A lone phenylalanine sits among the glutamates of a helix in this target, a bacterial HicB family antitoxin from a type II toxin-antitoxin system. The binder is an antibody Fv.

Target sequence: MKRFLVIIEQGKDNFSAYAPDLPGCVATGATYDDTLATMYEAIEFHLEAMIEDGEEIPSSPFSMTAYLAVPEPALRKAA

Starting binder: VH: QVQLQQPGAEVVKPGASVRLSCKASGYTFTKSIINWVKQRPGQGLEWIGNIDIYYDEINHNEKFKSKATLTADTSSSTAYMQLSSLTSDDSAVYYCARQRVYSLSKEYWGQGTTLTVSS VL: DVQMTQSPASLSVSVGETVTITCRASENIRFFLAWYQQKQGKSPQLLVYAAKYLAAGVPSRFSGSGSGTQYSLKINSLQSEDFGSYYCQHLNGNPYTFGSGTKLEIK

The two are predicted to dock like this:
Amino acid sequence: MKRFLVIIEQGKDNFSAYAPDLPGCVATGATYDDTLATMYEAIEFHLEAMIEDGEEIPSSPFSMTAYLAVPEPALRKAA
Amino acid sequence: QVQLQQPGAEVVKPGASVRLSCKASGYTFTKSIINWVKQRPGQGLEWIGNIDIYYDEINHNEKFKSKATLTADTSSSTAYMQLSSLTSDDSAVYYCARQRVYSLSKEYWGQGTTLTVSS
Amino acid sequence: DVQMTQSPASLSVSVGETVTITCRASENIRFFLAWYQQKQGKSPQLLVYAAKYLAAGVPSRFSGSGSGTQYSLKINSLQSEDFGSYYCQHLNGNPYTFGSGTKLEIK
């Protein structure tokens, strides 16, 4: 079992997914859950194609993401 | 090795139709998308359309929707593009290019077929 | 349809110079953009996919960047084998429009 971080973004009319360790591998879907399920298949296809093309499967070390909320700096008062 | 084999040249008369072939080898044809691209002499690249062989879907650039018909034969791993009602404006090099399903790239291109429409 | 405005149309440059080619999309295409190189008489070859990732075997002097509507291909320390034509293509919906191309010439 290999683990890949997946990032899902909401667009105007759909969702899209990508994996930073598999550049160019993408999926889209109408909902978050559909997009995640489609991304699983996309990763399987991508790894299969990499093996067929003689490419090395990347190492995917454990990684974590976070959002940090910081205040926007105030503008300096003009003279 | 991934290869897309196209015939080098085709010469046809105006008003006729022609079917251009793109034979794939060295990969799983049924998990791929074949794109077709036109290039007139001294001109840039023009996307004609593609055929997604896994989902059995065809997408055309609207400009080419009545000109080009895209098909595939999975038993021979060959994609086809039929061009109809040929005129001199159809004289060009036509490329096929493989795109993996779920991919943002076309890594492998055929060598192109030079189509000459001549009376 | 998404329009792709590629510039410049041509460049005349010397070996060793640094070159930047740009593509502007008429709407946000996210990172759904590729760059291709075409040498005279040859089929196009993939250089960059997903805006910034180099295809296998592409030298590190090539780099892609950009987001949203603005994208660039940069060639550092140009080599003699880099002369030819360059095309961007978006992949954010039908039609998958190419840019008009940039011809890169010696001198």

Every structure here is computed, and every binding change is a model's prediction about the interface, with nothing measured. H: and L: mark the binder's heavy and light chains, each numbered sequentially rather than by an antibody convention; residues without a prefix belong to the target. Each mutant is built on and compared with the baseline, the best design so far.

What verdict would you give H:Lys31 to Ala with H:Tyr102 to Met for binding the target?

Result: Unfavourable; predicted binding goes down. The changes remove a positive charge from CDR-H1 and an aromatic ring from CDR-H3. Neither the starting design nor the mutant is placed reliably on the target, so no lost contact can be blamed. The baseline stays.

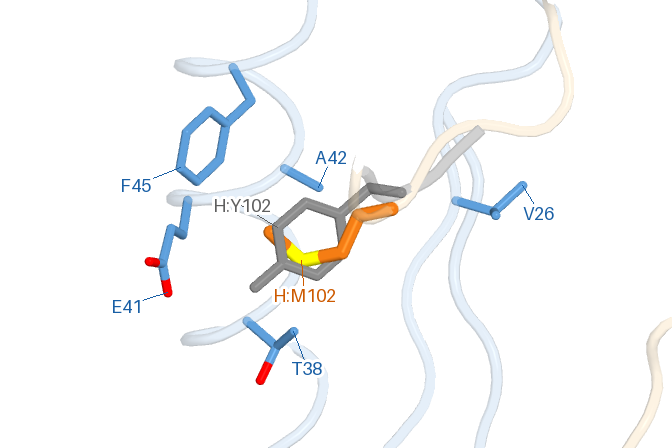
H:Tyr102 to Met near Val26, Thr38, Glu41, Ala42 and Phe45, with the old side chain gray, the new one orange and target residues blue. These views use one predicted model apiece and draw its polar contacts as dashes; the description keeps to bonds found in a majority of the models.

Is binding diminished in the mutant carrying H:Tyr102 to Pro and H:Leu104 to Phe?

Result: Yes, it is predicted to be diminished, and the pair is dropped. Proline restricts the CDR-H3 backbone and lacks an amide hydrogen to donate, while phenylalanine needs more room than leucine. Either could matter, but the docking remains too uncertain to say.

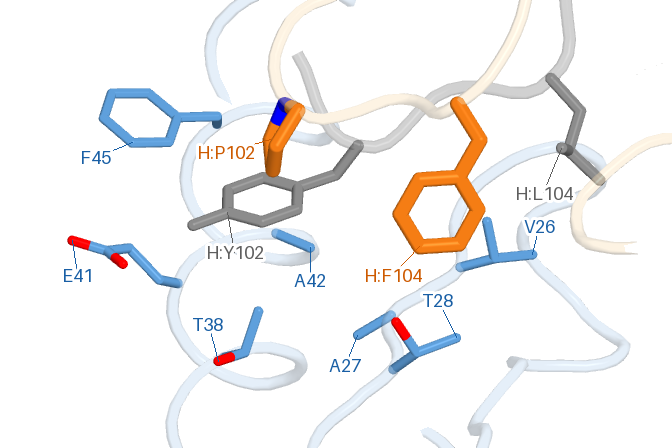
H:Tyr102 to Pro and H:Leu104 to Phe, with the target's Val26, Thr28, Glu41 and Phe45 among the residues drawn.

True or false: H:Tyr102 to Met alone makes the antibody a weaker binder?

Result: True, it is predicted to become weaker. Again there are no dependable contacts, but this time the change is isolated. Methionine keeps hydrophobic bulk, so we can infer that the position benefits from tyrosine's ring, its hydroxyl or both. The tyrosine stays.

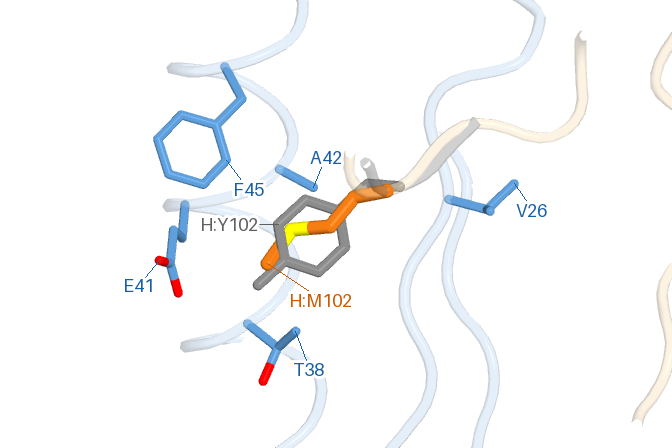
H:Tyr102 to Met beside the target's Val26, Thr38, Glu41, Ala42 and Phe45.

If we change H:Val101 to Tyr and H:Ser103 to Thr, do we lose affinity?

Result: Yes, predicted affinity falls. Both neighbours of H:Tyr102 grow, one by an aromatic ring and the other by a methyl group. Crowding in CDR-H3 is possible, although the model offers no trustworthy complex in which to check. Neither change is kept.

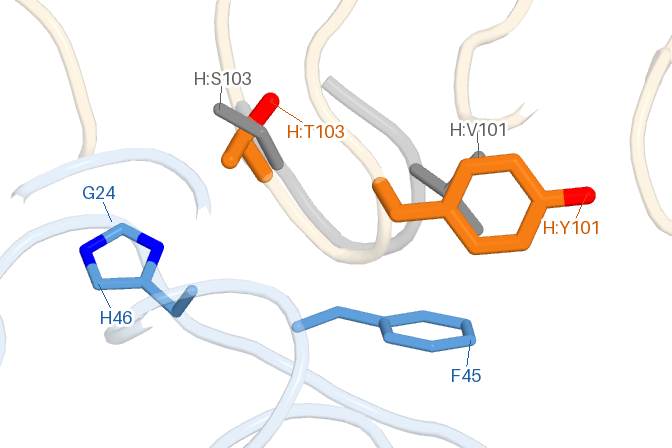
H:Val101 to Tyr and H:Ser103 to Thr near the target's Gly24, Phe45 and His46.

Does H:Ser103 to Trp with L:Tyr49 to Asn leave binding unchanged?

Result: Yes, computed binding is about the same. CDR-H3 gains a large ring while the light-chain framework loses one. The effects may both be small or may cancel; with the placement still unresolved, we cannot tell. The baseline stands.

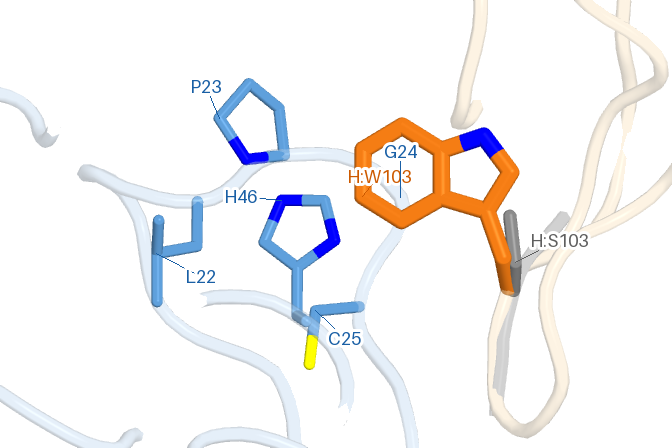
H:Ser103 to Trp beside the target's Leu22, Pro23, Gly24, Cys25 and His46.

How would you judge L:Tyr53 to Trp for binding the target?

Result: Neutral; predicted binding is roughly flat. The baseline gives no firm contacts to compare, but the new CDR-L2 tryptophan rests against Pro23. Aromatic faces pair well with proline rings, yet the larger ring brings no clear benefit and is not adopted.

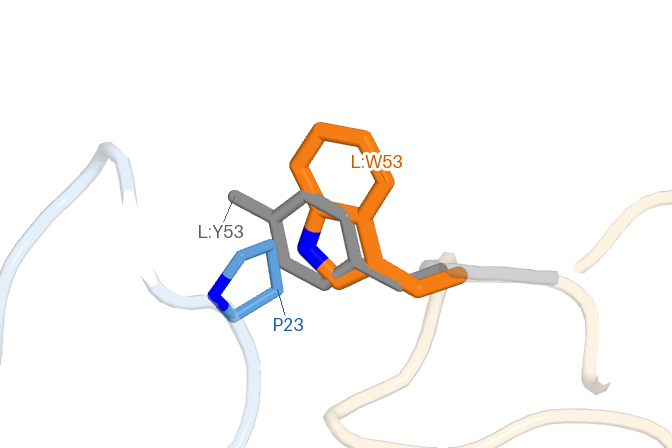
L:Tyr53 to Trp next to the target's Pro23.

Is binding diminished when we change H:Tyr102 to Asn and L:Arg30 to Gln?

Result: Yes, modelled binding is diminished, and the baseline stays. Neutral amides replace a CDR-H3 ring and a CDR-L1 charge, with no reliable docking before or after. The drop fits the earlier losses on replacing H:Tyr102, though the arginine change may contribute.

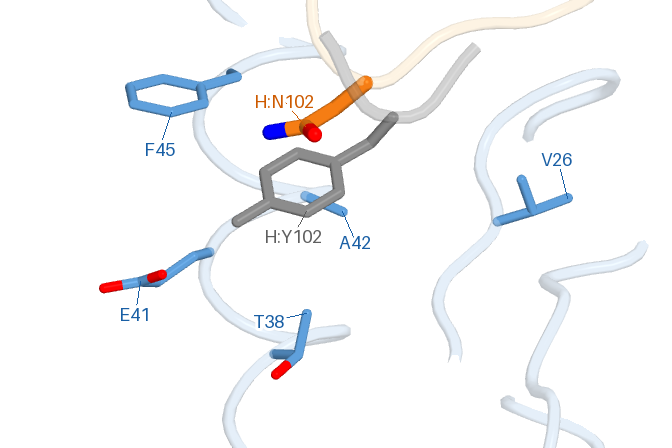
H:Tyr102 to Asn with the target's Val26, Thr38, Glu41, Ala42 and Phe45.

True or false: H:Tyr108 to Asp weakens binding?

Result: False, the antibody is predicted to bind more strongly, and this mutant becomes the baseline. The model now settles on a placement, yet the aspartate, at the end of CDR-H3, makes no lasting contact with the target. Its benefit is presumably indirect, perhaps through the way the loop sits.

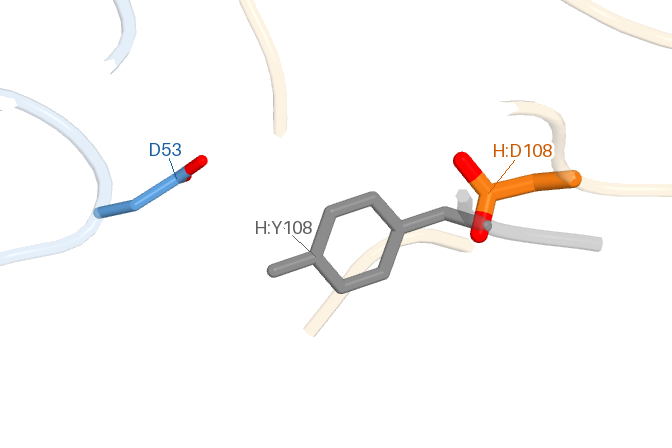
H:Tyr108 to Asp, with the target's Asp53 drawn.

If we change H:Lys31 to Arg, do we lose affinity?

Result: Yes, computed affinity falls. The lysine forms a salt bridge with Glu48, whereas the arginine mutant can no longer be docked with confidence. Both side chains are positive, so charge does not explain the loss. The baseline is retained.

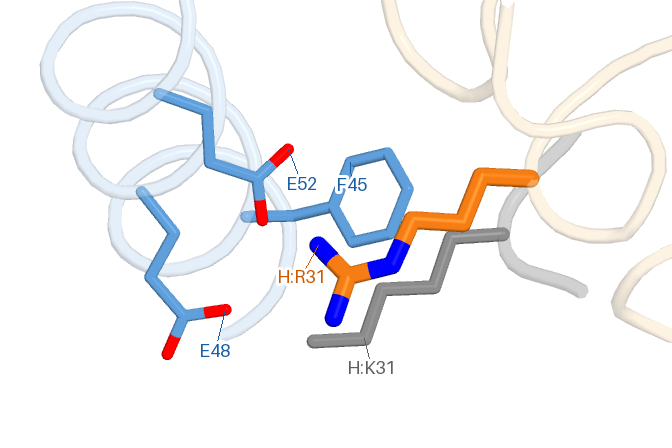
H:Lys31 to Arg near the target's Phe45, Glu48 and Glu52.

Does H:Lys31 to Arg together with L:Phe32 to Tyr leave binding unchanged?

Result: No, predicted binding goes up, and both changes enter the baseline. The arginine preserves the bridge to Glu48 and also lies against Phe45, as its flat guanidinium group is suited to do. In CDR-L1, L:Phe32 packs on Ser16, Val26 and Thr28, while the tyrosine keeps only Val26.

Since the arginine alone is unfavourable, the tyrosine makes the difference in this background, although its reduced contacts do not reveal why. It is not tested without the arginine.

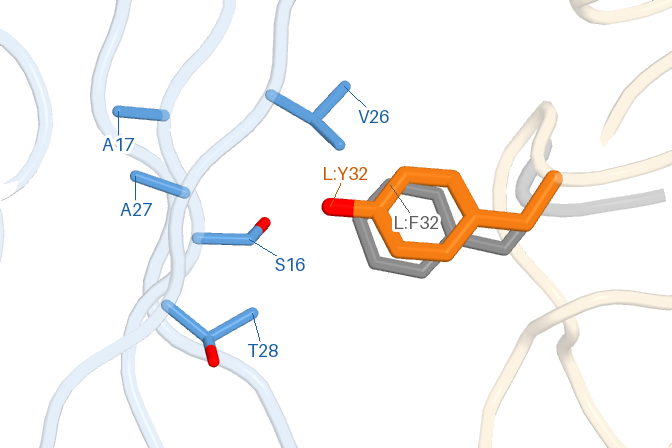
L:Phe32 to Tyr beside the target's Ser16, Ala17, Val26, Ala27 and Thr28.

What is your verdict on L:Ala55 to Asp with L:Asn94 to Thr?

Result: Favourable; predicted binding goes up, and the pair is carried forward. The positions lie in CDR-L2 and CDR-L3, and neither holds a consistent target contact before or after. The contacts leave the gain unexplained, and neither change can be credited separately.

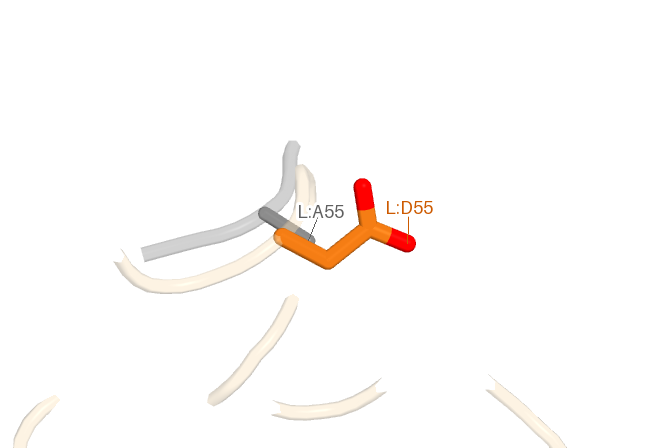
L:Ala55 to Asp, with no target residue close enough to be drawn.

Is binding diminished in the mutant with H:Arg31 to His and H:Tyr54 to Trp?

Result: Yes, it is predicted to be diminished, so both are discarded. Histidine, shorter and mostly uncharged, only grazes Phe45 and Glu48, giving up the arginine's salt bridge. In CDR-H2, H:Tyr54 packs on Glu41 and Phe45 and hydrogen-bonds to Glu41; tryptophan, lacking the hydroxyl, keeps only the Phe45 contact.

Elsewhere, H:Tyr55 picks up a hydrogen bond to Glu41, and H:Arg100 trades its bridge with Glu52 for a hydrogen bond to the Ala49 backbone. These gains apparently do not make up for the losses along the acidic helix.

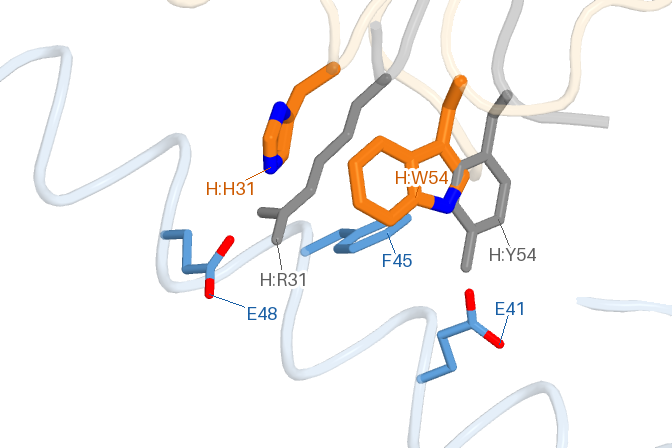
H:Tyr54 to Trp and H:Arg31 to His with the target's Glu41, Phe45 and Glu48.

True or false: L:Arg30 to His with L:Phe31 to Ile gives a weaker binder?

Result: True, it is predicted to be far weaker, and the baseline stays. These CDR-L1 residues face the target's strands, where the arginine hydrogen-bonds to Asn14 and Ser16 and packs on Ser16, and the phenylalanine covers Tyr18 and Val26. The mutant has no reliable placement. Histidine probably lacks the reach and isoleucine the broad flat face, though their shares of the loss are unknown.

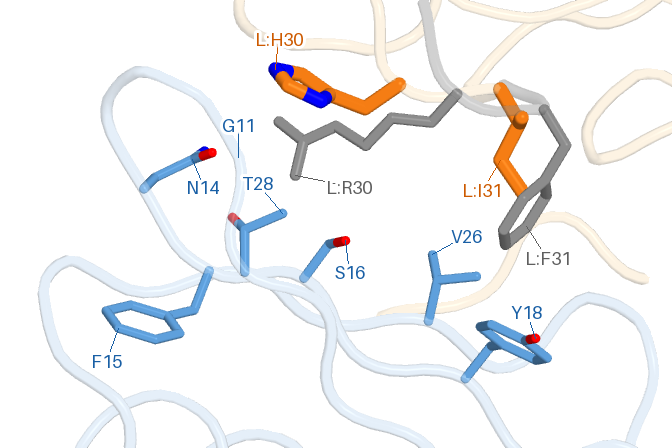
L:Arg30 to His and L:Phe31 to Ile near target residues including Asn14, Ser16, Tyr18 and Val26.

If we change H:Arg100 to Trp and H:Lys106 to Asn, do we lose affinity?

Result: Yes, predicted affinity falls sharply, and the pair is rejected. In CDR-H3, the arginine packs on Ala49 and forms salt bridges with Glu52 and Asp53, while the lysine pairs with Asp53 and Glu55. Neutral replacements cannot supply these bridges, which likely explains why the model loses its confidence in the complex.

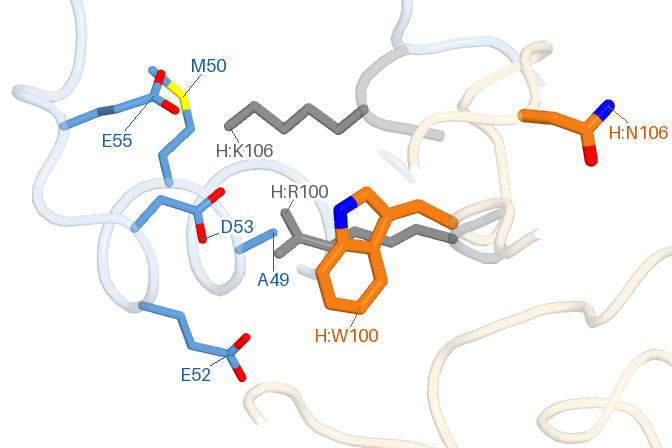
H:Arg100 to Trp and H:Lys106 to Asn, overlaid on the baseline's pose near Ala49, Met50, Glu52, Asp53 and Glu55.

Does H:Arg100 to Asp with L:Arg30 to Thr leave binding unchanged?

Result: No, modelled binding goes down steeply, and the baseline holds. Aspartate brings a negative charge to a position that faced Glu52 and Asp53, where repulsion is expected. Threonine is probably too short to reproduce the arginine's hydrogen bonds to Asn14 and Ser16. No dependable docking remains, and either change could be responsible.

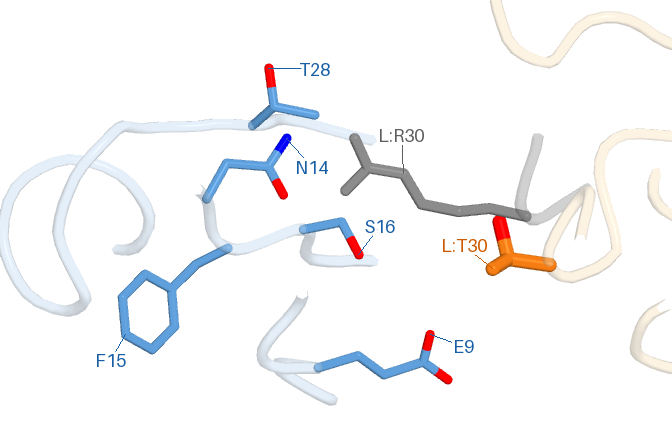
L:Arg30 to Thr near the target's Glu9, Asn14, Phe15, Ser16 and Thr28.

What verdict would you give H:Tyr55 to Lys with H:Glu107 to Ile?

Result: Favourable; computed binding goes up, making this the new baseline. The CDR-H2 tyrosine only brushes Glu41, and the lysine makes no persistent contact. Position 107 in CDR-H3 has no stable target contact with either side chain. Both changes make the binder more positive, which may suit this acidic site at a distance, but the earlier gains with added aspartates show that net charge is no general rule.

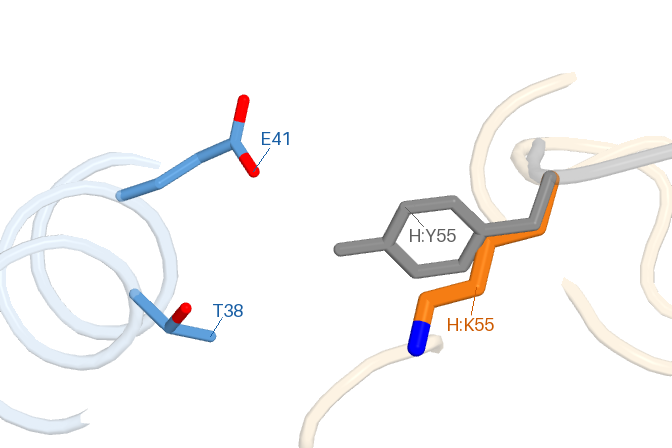
H:Tyr55 to Lys near the target's Thr38 and Glu41.

Is binding diminished in the mutant with H:Arg100 to His and H:Tyr102 to Val?

Result: Yes, it is predicted to be greatly diminished, and neither change is kept. In the baseline, H:Tyr102 packs against Thr38, Glu41, Ala42 and Phase45's ring, hydrogen-bonds to Glu41 and forms a backbone hydrogen bond with Val26. Valine can neither span that surface nor offer a hydroxyl, and histidine is a poor substitute for arginine's bridges to Glu52 and Asp53. Both plausibly contribute, and the mutant's placement becomes uncertain.

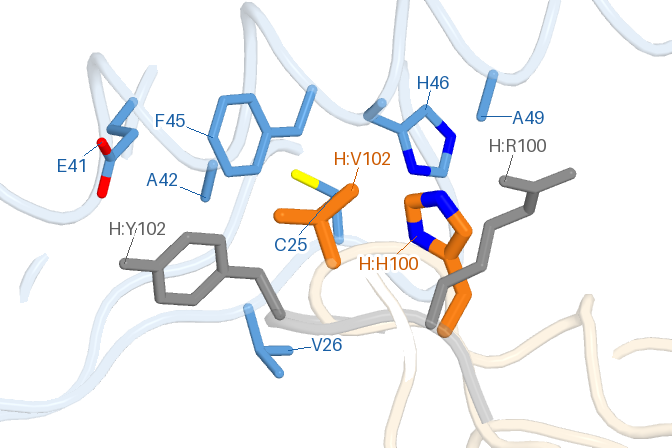
H:Tyr102 to Val and H:Arg100 to His, overlaid on the baseline's pose near target residues including Val26, Glu41, Phe45 and Ala49.

The best design overall is therefore the last baseline, carrying H:Lys31 to Arg, H:Tyr55 to Lys, H:Glu107 to Ile, H:Tyr108 to Asp, L:Phe32 to Tyr, L:Ala55 to Asp and L:Asn94 to Thr. It is predicted to bind far better than the start, with a confidently modelled interface.

Final binder: VH: QVQLQQPGAEVVKPGASVRLSCKASGYTFTRSIINWVKQRPGQGLEWIGNIDIYKDEINHNEKFKSKATLTADTSSSTAYMQLSSLTSDDSAVYYCARQRVYSLSKIDWGQGTTLTVSS VL: DVQMTQSPASLSVSVGETVTITCRASENIRFYLAWYQQKQGKSPQLLVYAAKYLDAGVPSRFSGSGSGTQYSLKINSLQSEDFGSYYCQHLNGTPYTFGSGTKLEIK

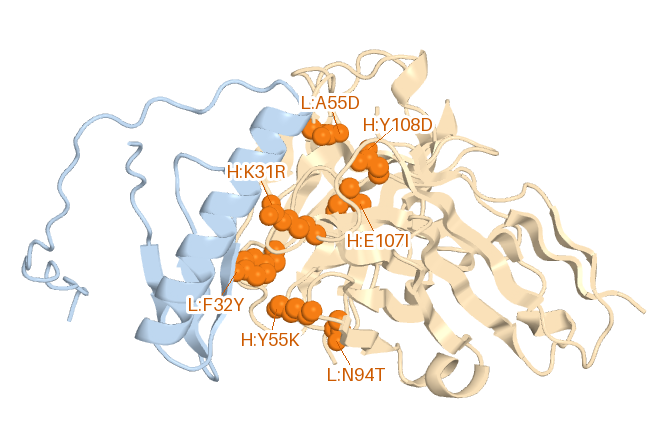
The whole final complex, with the target pale blue, the binder pale orange and side chains that differ from the start as orange spheres.

What does this target want from a binder? Around Phe45, the predictions favour tyrosines at H:102 and H:54, each combining ring packing with a hydrogen bond to Glu41, and H:Val101 adds hydrophobic contact. For the acidic residues they favour long, positive side chains: H:Arg31 at Glu48, when accompanied by L:Tyr32, H:Arg100 at Glu52 and Asp53, and H:Lys106 at Glu55. H:Thr28 adds hydrogen bonds to Glu52.

On the strands, the favoured design uses L:Arg30 to reach Asn14 and Ser16, and aromatic rings at L:31 and L:32 to cover Tyr18 and Val26. L:Tyr49 and L:Tyr53 rest on Pro23, while H:Leu104 packs on Gly24 and Val26. Backbone hydrogen bonds from H:102 and H:104 to Val26 and Gly24 secure CDR-H3.

The predictions argue against replacing H:Tyr102 with a nonaromatic residue, and against shortening, neutralising or reversing the positive side chains that contact the target, though most of that evidence comes from paired changes. They favour preserving this core while exploring positions with little or no direct contact, where several of the gains arise.